The target was a bacterial archease domain-containing protein, and the sequence used may represent just one domain of it.

Target sequence: MKAVPRKRRRHWKYRQLAHTADLGWKIWGRSLKEIYANAAAALTSTLTDRRNLRLRETREITVEAPDREALLVTWLNYLLYLYDVEGFLGRDFHILELTPERLSAQARGDIFDPARHVGKTAVKAATYHHLEINPQDHGWQATVILDL

The binder was an antibody Fv, numbered here sequentially along each chain rather than by an antibody scheme.

Starting design: VH: DVQLQESGPSLVKPSQTLSLTCSVTGDTITSQKWSWIRKFPGNRLEYMGYVSNTGSTYYNPSLKSRISITRDTSKNQYYLDLNSVTTEDTATYYCANGLGEYWGQGTLVTVSA VL: DIVLTQSPATLSVTPGNSVSLSCRASQSVEDNLHWYQQKSHESPRLLIKFASTRLSGIPSRFSGSGSGTDFTLSINSVETEDFGMYFCQQLFSRPRTFGGGTKLEIK

Computed backbone of the complex, before any changes:
């Protein structure tokens, strides 16, 4: 169960699920593009306090996968890779092109700086465990489990 | 610039396997998904399937038991095999990249006794 | 399978006039809708990707609009080189499907 709804728009976008050793997110969006953007925001909120990120850096990202579920995992793991190798933390995610097998996006955010940012929870990977992306009456919902 | 070219027989007998080759230049076969599409007489287009950057495949369910798409990374080529053809498989066959930005010129394959 | 219905089936136009071609999807494809042109004896040519993004090298007289289920390809001031077939394609749901086409011909 997520206990960190953010002000206004964020408390309807994702919610943390209860888990023993791993961290799960439930994600909502009015479109699939919003699902992928909101999942990225949830990942970032796991890694740091998003309020302290500035829009100083931009990354152009393209990822591919066999289906939407694998694409979500690949997307999140690529963002983890950027954090691991460059220290990049996205704050704003704009999904430009999205098919079941391909995502292109612009991520805007900051480089982790211990003087300005707090590391929260370390994440090893996004996983396929209980991974779902399902239509809802007026949009979509997804679940994703992060391996800590 | 990316260029694609189909090659293979123009005439295939019923019950045989239709085999086509797509040669790719200007990009590597492992860079993206590569598709086969066909156009029937009467201007109906059908998406047949793809081979991905990792070698995984997707096939249109209407063709699933008959179709195979493979690749050879050393030759920078990918292939279509369509088994057990009938006259209803007569069409112009195209190769294209995954998003349809680049197409081959197409090859007409007639299935006839 | 998502069915794409293109209308009209044939459109006769005098060069210099403007036209609109319709593509309607049987269910929402969001913006996953491409437009192709195919002239006689040529391969399809991608004009518009993702409903409204014109590819490099495509004349500005071509534009695409719409989302969800209703899409339009507009051609301002049709030129003689524009005659031929136009197809829409959806990439939202497997299998990817094409519309039946609109033939643009000289009046």
């Amino acid at each position: 169960m997520k206990a960190v709804p953010r002000k206004r728009r964020r408390h309807w976008k994702y919610r943390q699920l209860a888990h023993t050793a791993d961290l799960g997110w439930k994600i909502w969006g009015r479109s699939l593009k919003e699902i992928y953007a909101n999942a990225a925001a949830a990942l970032t909120s796991t890694l740091t306090d998003r309020r302290n990120l500035r829009l100083r850096e931009t990354r152009e990202i393209t990822v591919e996968a066999p289906d939407r579920e694998a694409l979500l995992v690949t997307w999140l793991n690529y963002l983890l890779y950027l954090y691991d190798v460059e220290g990049f933390l996205g704050r704003d995610f704009h999904i430009l092109e999205l098919t079941p097998e391909r995502l292109s996006a612009q991520a805007r955010g900051d480089i982790f700086d211990p003087a300005r940012h707090v590391g929260k929870t370390a994440v090893k990977a996004a996983t396929y465990h209980h991974l779902e992306i399902n239509p809802q009456d007026h949009g979509w919902q997804a679940t994703v489990i992060l391996d800590l | 610039d990316v260029q694609l070219q189909e090659s293979g027989p123009s005439l295939v007998k019923p019950s045989q396997t239709l085999s086509l080759t797509c040669s790719v230049t200007g990009d590597t076969i492992t860079s993206q998904k590569w598709s086969w599409i066909r156009k029937f007489p009467g201007n109906r287009l059908e998406y047949m399937g793809y081979v991905s950057n990792t070698g995984s495949t997707y096939y249109n369910p209407s063709l699933k038991s008959r179709i195979s798409i493979t690749r050879d990374t050393s030759k920078n080529q990918y292939y279509l095999d369509l088994n057990s053809v009938t006259t209803e498989d007569t069409a112009t066959y195209y190769c294209a990249n995954g998003l349809g930005e680049y197409w081959g010129q197409g090859t007409l394959v007639t299935v006839s006794a | 399978d998502i069915v794409l219905t293109q209308s009209p089936a044939t459109l006769s136009v005098t060069p210099g006039n403007s036209v609109s071609l319709s593509c309607r999807a049987s269910q929402s494809v969001e913006d996953n809708l491409h437009w192709y042109q195919q002239k006689s004896h040529e391969s399809p040519r991608l004009l518009i990707k993702f409903a409204s993004t014109r590819l490099s090298g495509i004349p500005s007289r071509f534009s695409g609009s719409g989302s969800g289920t209703d899409f339009t390809l507009s051609i301002n001031s049709v030129e003689t080189e524009d005659f031929g077939m136009y197809f829409c394609q959806q990439l939202f749901s497997r299998p990817r499907t094409f519309g039946g086409g609109t033939k643009l011909e000289i009046k």

The site on the target combined the strand and loop residues from L96 to R102 with the stretch from E64 to R68, the segment from S31 to K33, and W140. It offered acidic and basic side chains, exposed backbone and some hydrophobic surface. All structures and binding outcomes below were computed, and none was measured. Each candidate was built from, and compared with, the best design so far, called the template.

## Candidate 1: light E30Y and F92Q

In the starting design, light E30 in CDR-L1 rested against target S31 and hydrogen-bonded to the backbone of target L32. Light F92 in CDR-L3 lay against target L32 and W140 and made a backbone hydrogen bond to target R68.

With tyrosine and glutamine in their places, the candidate ranked worse and was dropped. Neither new residue could be placed reliably. A polar glutamine may have suited the hydrophobic patch poorly, but the two changes could not be separated.

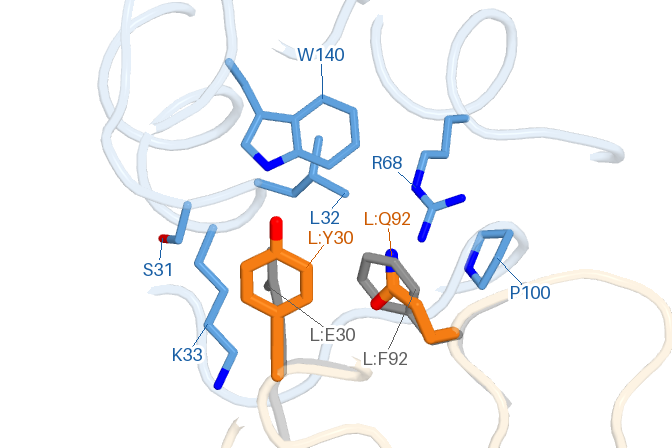
Light E30Y and F92Q are overlaid on the earlier pose, with old side chains gray, new ones orange, and target residues including S31, L32, R68 and W140 blue. Throughout, dashed lines are the polar contacts of just the one model drawn; the text goes by what most predictions agree on, which may be fewer bonds.

## Candidate 2: heavy I29V and Y50M

Heavy I29 in CDR-H1 had no persistent contact with the target, while heavy Y50 in CDR-H2 packed against target E101.

Predicted affinity increased greatly, and both changes entered the template. Heavy V29 still made no lasting contact, heavy M50 kept the packing against target E101, and heavy N53 gained a hydrogen bond to target E64. Flexible methionine may have fitted beside the glutamate more easily than a rigid ring, although an indirect effect of valine on its loop was also possible.

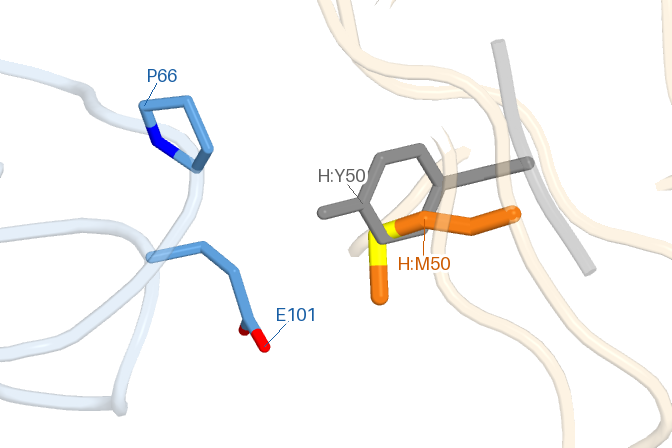
Heavy Y50M is shown with target P66 and E101.

## Candidate 3: light R94K

Light R94 in CDR-L3 formed a salt bridge with target E101 and a hydrogen bond to the backbone of target P66.

Lysine ranked far worse, so arginine stayed. The model gave no dependable position for the new side chain. Since both residues are positive, charge alone was evidently insufficient, and arginine's broad guanidinium group may have held the carboxylate and backbone together more securely.

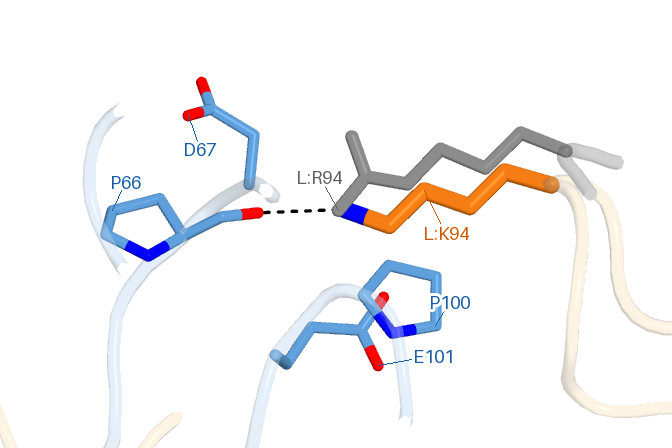
Light R94K is shown among target P66, D67, P100 and E101.

## Candidate 4: light D31S

Light D31 in CDR-L1 made a salt bridge with target K33. Serine kept the position small and polar but without a charge.

Predicted binding was sharply reduced, and the change was discarded. The serine's placement was uncertain. The simplest inference was that a neutral hydroxyl could not replace a carboxylate as the partner of the target lysine.

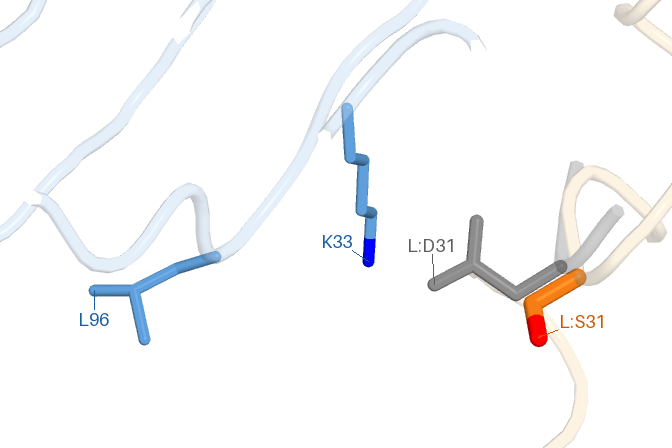
Light D31S is overlaid on the earlier pose beside target K33 and L96.

## Candidate 5: heavy L99S and light R96H

Heavy L99 in CDR-H3 leaned on target R102, and light R96 in CDR-L3 formed a salt bridge with target E101.

The modelled interface deteriorated badly, leaving the template as it was. Neither replacement had a well-defined pose. Serine offers little packing surface, and histidine is shorter than arginine and mostly neutral, so either change or both could have been responsible.

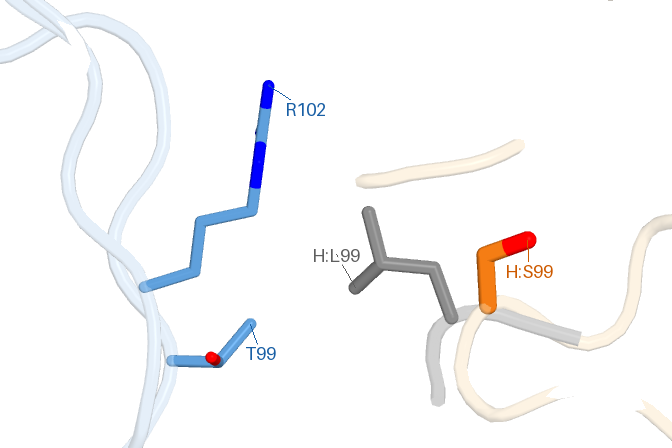
Heavy L99S is shown with target T99 and R102.

## Candidate 6: heavy S31T

This change added a methyl group to heavy S31, a CDR-H1 residue with no consistent target contact.

Predicted binding was essentially unchanged, and the template kept serine. Threonine did not engage the target either. Elsewhere, light E30 gained a hydrogen bond to target W140, while heavy N53 lost its bond to target E64. The position probably lay too far from the target for a small change to matter.

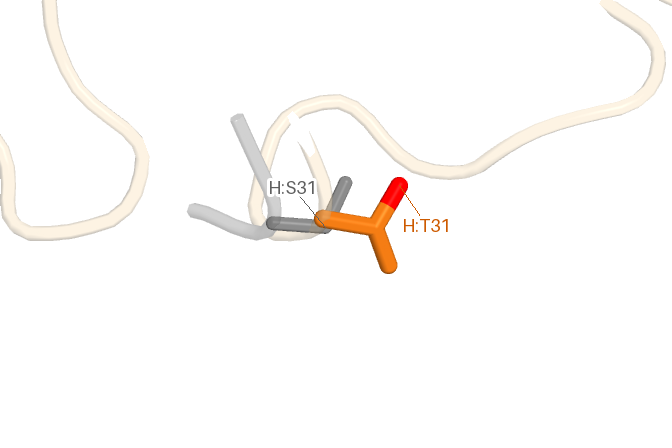
Heavy S31T is shown with no target residue near enough to draw.

## Candidate 7: heavy L99I and light R94K

Heavy L99, which packed against target R102, became its beta-branched isomer. Light R94, the partner of target E101 and the P66 backbone, became lysine.

Predicted affinity decreased steeply, and neither change was kept. Heavy I99 had no stable target contact, and the bond from heavy N53 to target E64 disappeared. Light K94 retained the salt bridge and backbone hydrogen bond and also packed against target E101, so its contacts did not explain a penalty. Because light R94K had been very costly alone, the share due to isoleucine remained unknown.

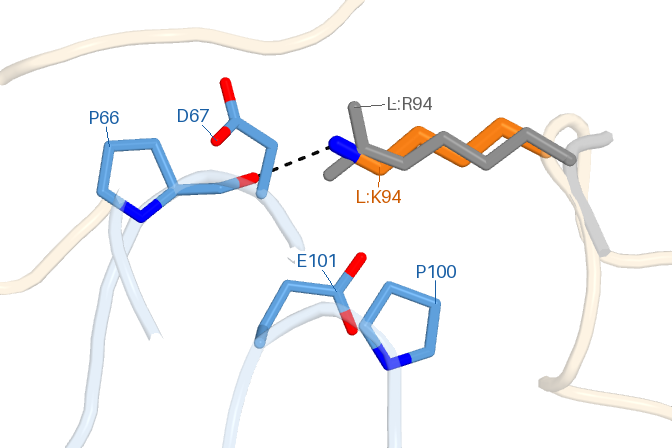
Light R94K in this candidate is shown with target P66, D67, P100 and E101.

## Candidate 8: light R96K

Light R96, salt-bridged to target E101, was exchanged for lysine with no accompanying change.

The candidate ranked far worse and was set aside. No reliable pose emerged for the lysine. Arginine's reach and hydrogen-bonding geometry may have suited this glutamate in a way that a lysine amine could not reproduce.

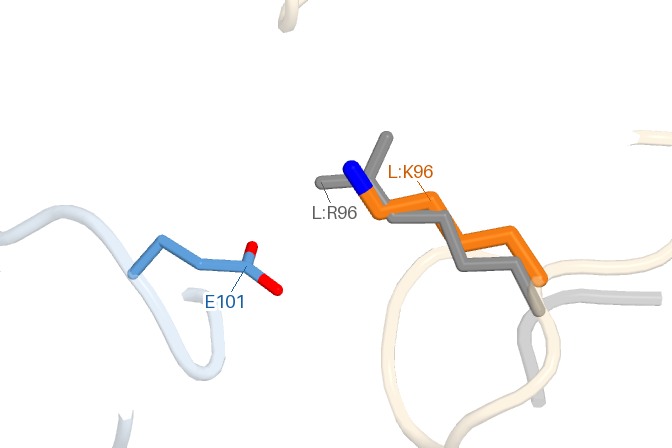
Light R96K is shown with target E101.

## Candidate 9: light F92L

Light F92 packed against target L32 and W140, with a backbone hydrogen bond to target R68. Leucine offered a smaller, nonaromatic hydrophobic side chain.

A large decrease in predicted affinity followed, and phenylalanine was retained. The leucine's contacts could not be assigned with confidence. Hydrophobicity alone seemed insufficient, perhaps because a flat ring covered the target's leucine and tryptophan better. That reading also fitted candidate 1, where the ring was likewise removed.

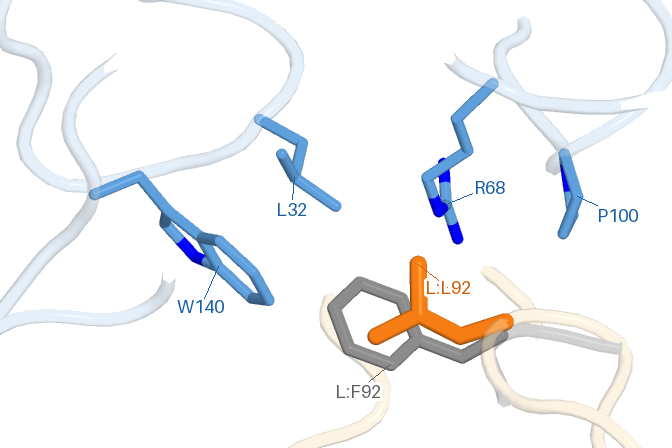
Light F92L is overlaid on the earlier pose near target L32, R68, P100 and W140.

## Candidate 10: heavy M50Y and light R96K

Heavy M50, which lay against target E101, reverted to tyrosine. Light R96, which formed a salt bridge with the same glutamate, became lysine.

Together they greatly reduced predicted binding, and the template stood. Heavy Y50 still packed against target E101, but light K96 only grazed it, and heavy N53 lost its bond to target E64. The missing salt bridge supported the idea that lysine was a poor geometric substitute. The tyrosine's own effect could not be isolated.

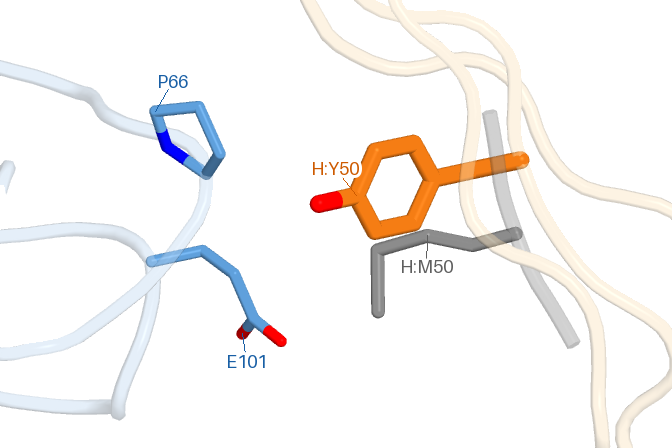
Heavy M50Y is shown beside target P66 and E101.

## Candidate 11: heavy K33R

In the template, heavy K33 in CDR-H1 formed a salt bridge with target E64, hydrogen-bonded to the backbone of target A65 and packed against target E101.

Arginine ranked better and was carried forward. It preserved those interactions and added a hydrogen bond to the backbone of target E101. Light E30 also gained a bond to target W140, while heavy N53 lost its bond to target E64. The larger, planar end of arginine probably spanned this part of the site more fully.

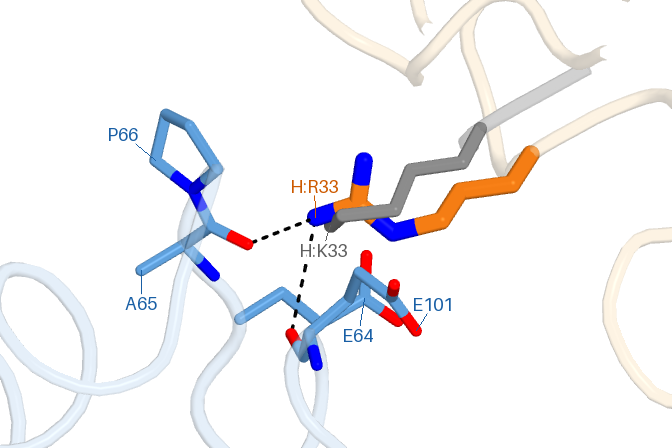
Heavy K33R is shown with target E64, A65, P66 and E101.

## Candidate 12: light R96G

Glycine removed the side chain of light R96, which paired with target E101 through a salt bridge.

Predicted affinity decreased, and the change was not adopted. Light G96 made no sustained target contact, and heavy R33 lost its hydrogen bond to the backbone of target A65. Light R96 may therefore have helped to seat the neighbouring heavy-chain contacts as well as supplying its own.

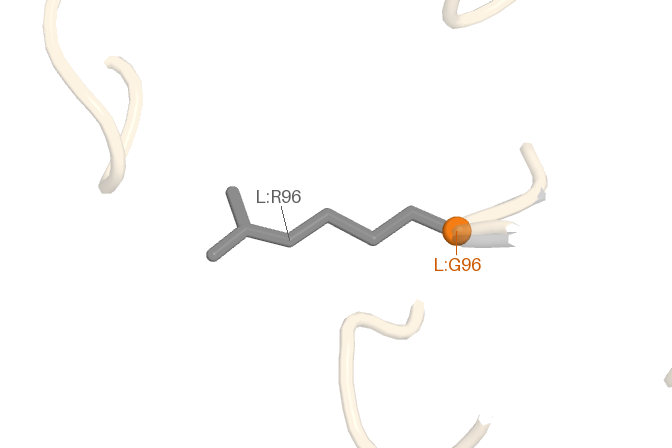
Light R96G is shown with the old binder overlaid on the new pose and no target residue close enough to draw.

## Candidate 13: heavy R33Y

Heavy R33 had a salt bridge to target E64, hydrogen bonds to the backbone of target A65 and E101, and packing against that E101.

With tyrosine, the modelled interface improved, and this candidate became the template. Heavy Y33 packed against target E64 and E101 and kept the bond to the A65 backbone, giving up the salt bridge and the E101 backbone bond. The progression from lysine through arginine to tyrosine suggested that a broad, flat group able to hydrogen-bond mattered more here than charge.

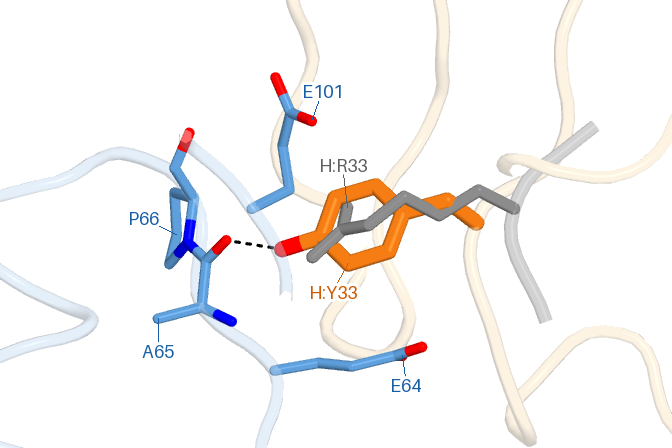
Heavy R33Y is shown among target E64, A65, P66 and E101.

## Candidate 14: heavy M50R

Heavy M50 packed against target E101, and arginine placed a positive charge at that spot.

This candidate ranked worse, so methionine remained. Heavy R50 did form a salt bridge with target E101, so the contacts alone did not explain the result. With light R94 and R96 already on that glutamate, another arginine may have cost more in repulsion and desolvation than it returned.

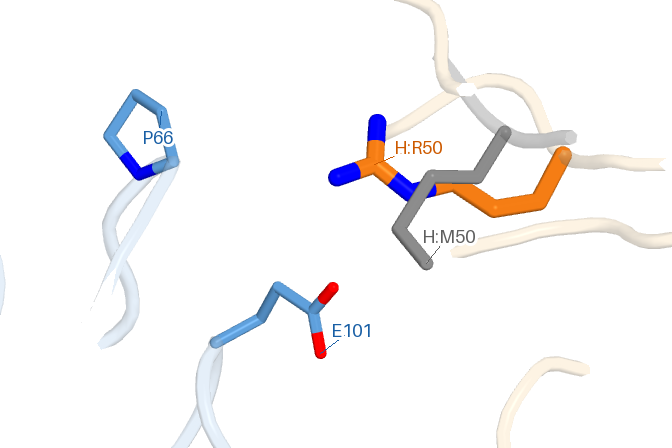
Heavy M50R is shown next to target P66 and E101.

## The resulting design

The best design was candidate 13, which ranked far better than the start and had a confidently predicted interface. It carried heavy I29V, K33Y and Y50M, with the light chain unchanged.

Final design: VH: DVQLQESGPSLVKPSQTLSLTCSVTGDTVTSQYWSWIRKFPGNRLEYMGMVSNTGSTYYNPSLKSRISITRDTSKNQYYLDLNSVTTEDTATYYCANGLGEYWGQGTLVTVSA VL: DIVLTQSPATLSVTPGNSVSLSCRASQSVEDNLHWYQQKSHESPRLLIKFASTRLSGIPSRFSGSGSGTDFTLSINSVETEDFGMYFCQQLFSRPRTFGGGTKLEIK

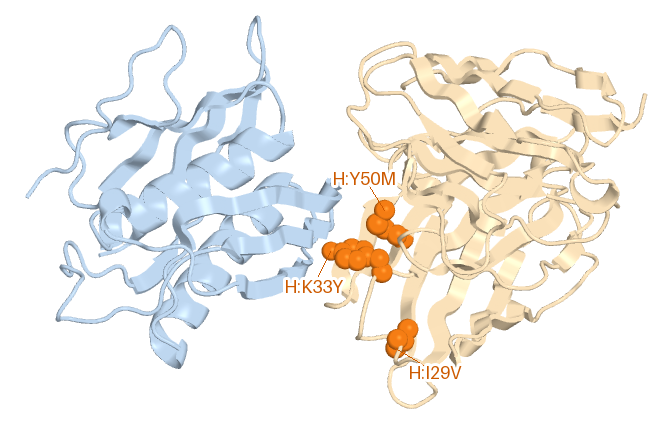
The whole final complex is shown with the target pale blue, the binder pale orange and the side chains that differ from the start as orange spheres.

The predictions favored a binder organised around target E101, with arginines at light 94 and 96 supplying the salt bridges. Beside them, they favored neutral packing residues: tyrosine at heavy 33, which also reached target E64 and the A65 backbone, and methionine at heavy 50, although its gain over tyrosine was never separated from heavy I29V.

Further out, they favored an acidic residue at light 31 facing target K33 and an aromatic ring at light 92 against target L32 and W140. Heavy L99 and light E30 were changed only alongside other residues, so their individual importance stayed uncertain. Light N32, K49 and F50 contacted target E97 to T99 but were never varied.

The changes to avoid, by these predictions, were replacing either CDR-L3 arginine (even with lysine), neutralising light 31, removing the ring at light 92, and crowding target E101 with another positive charge from heavy 50.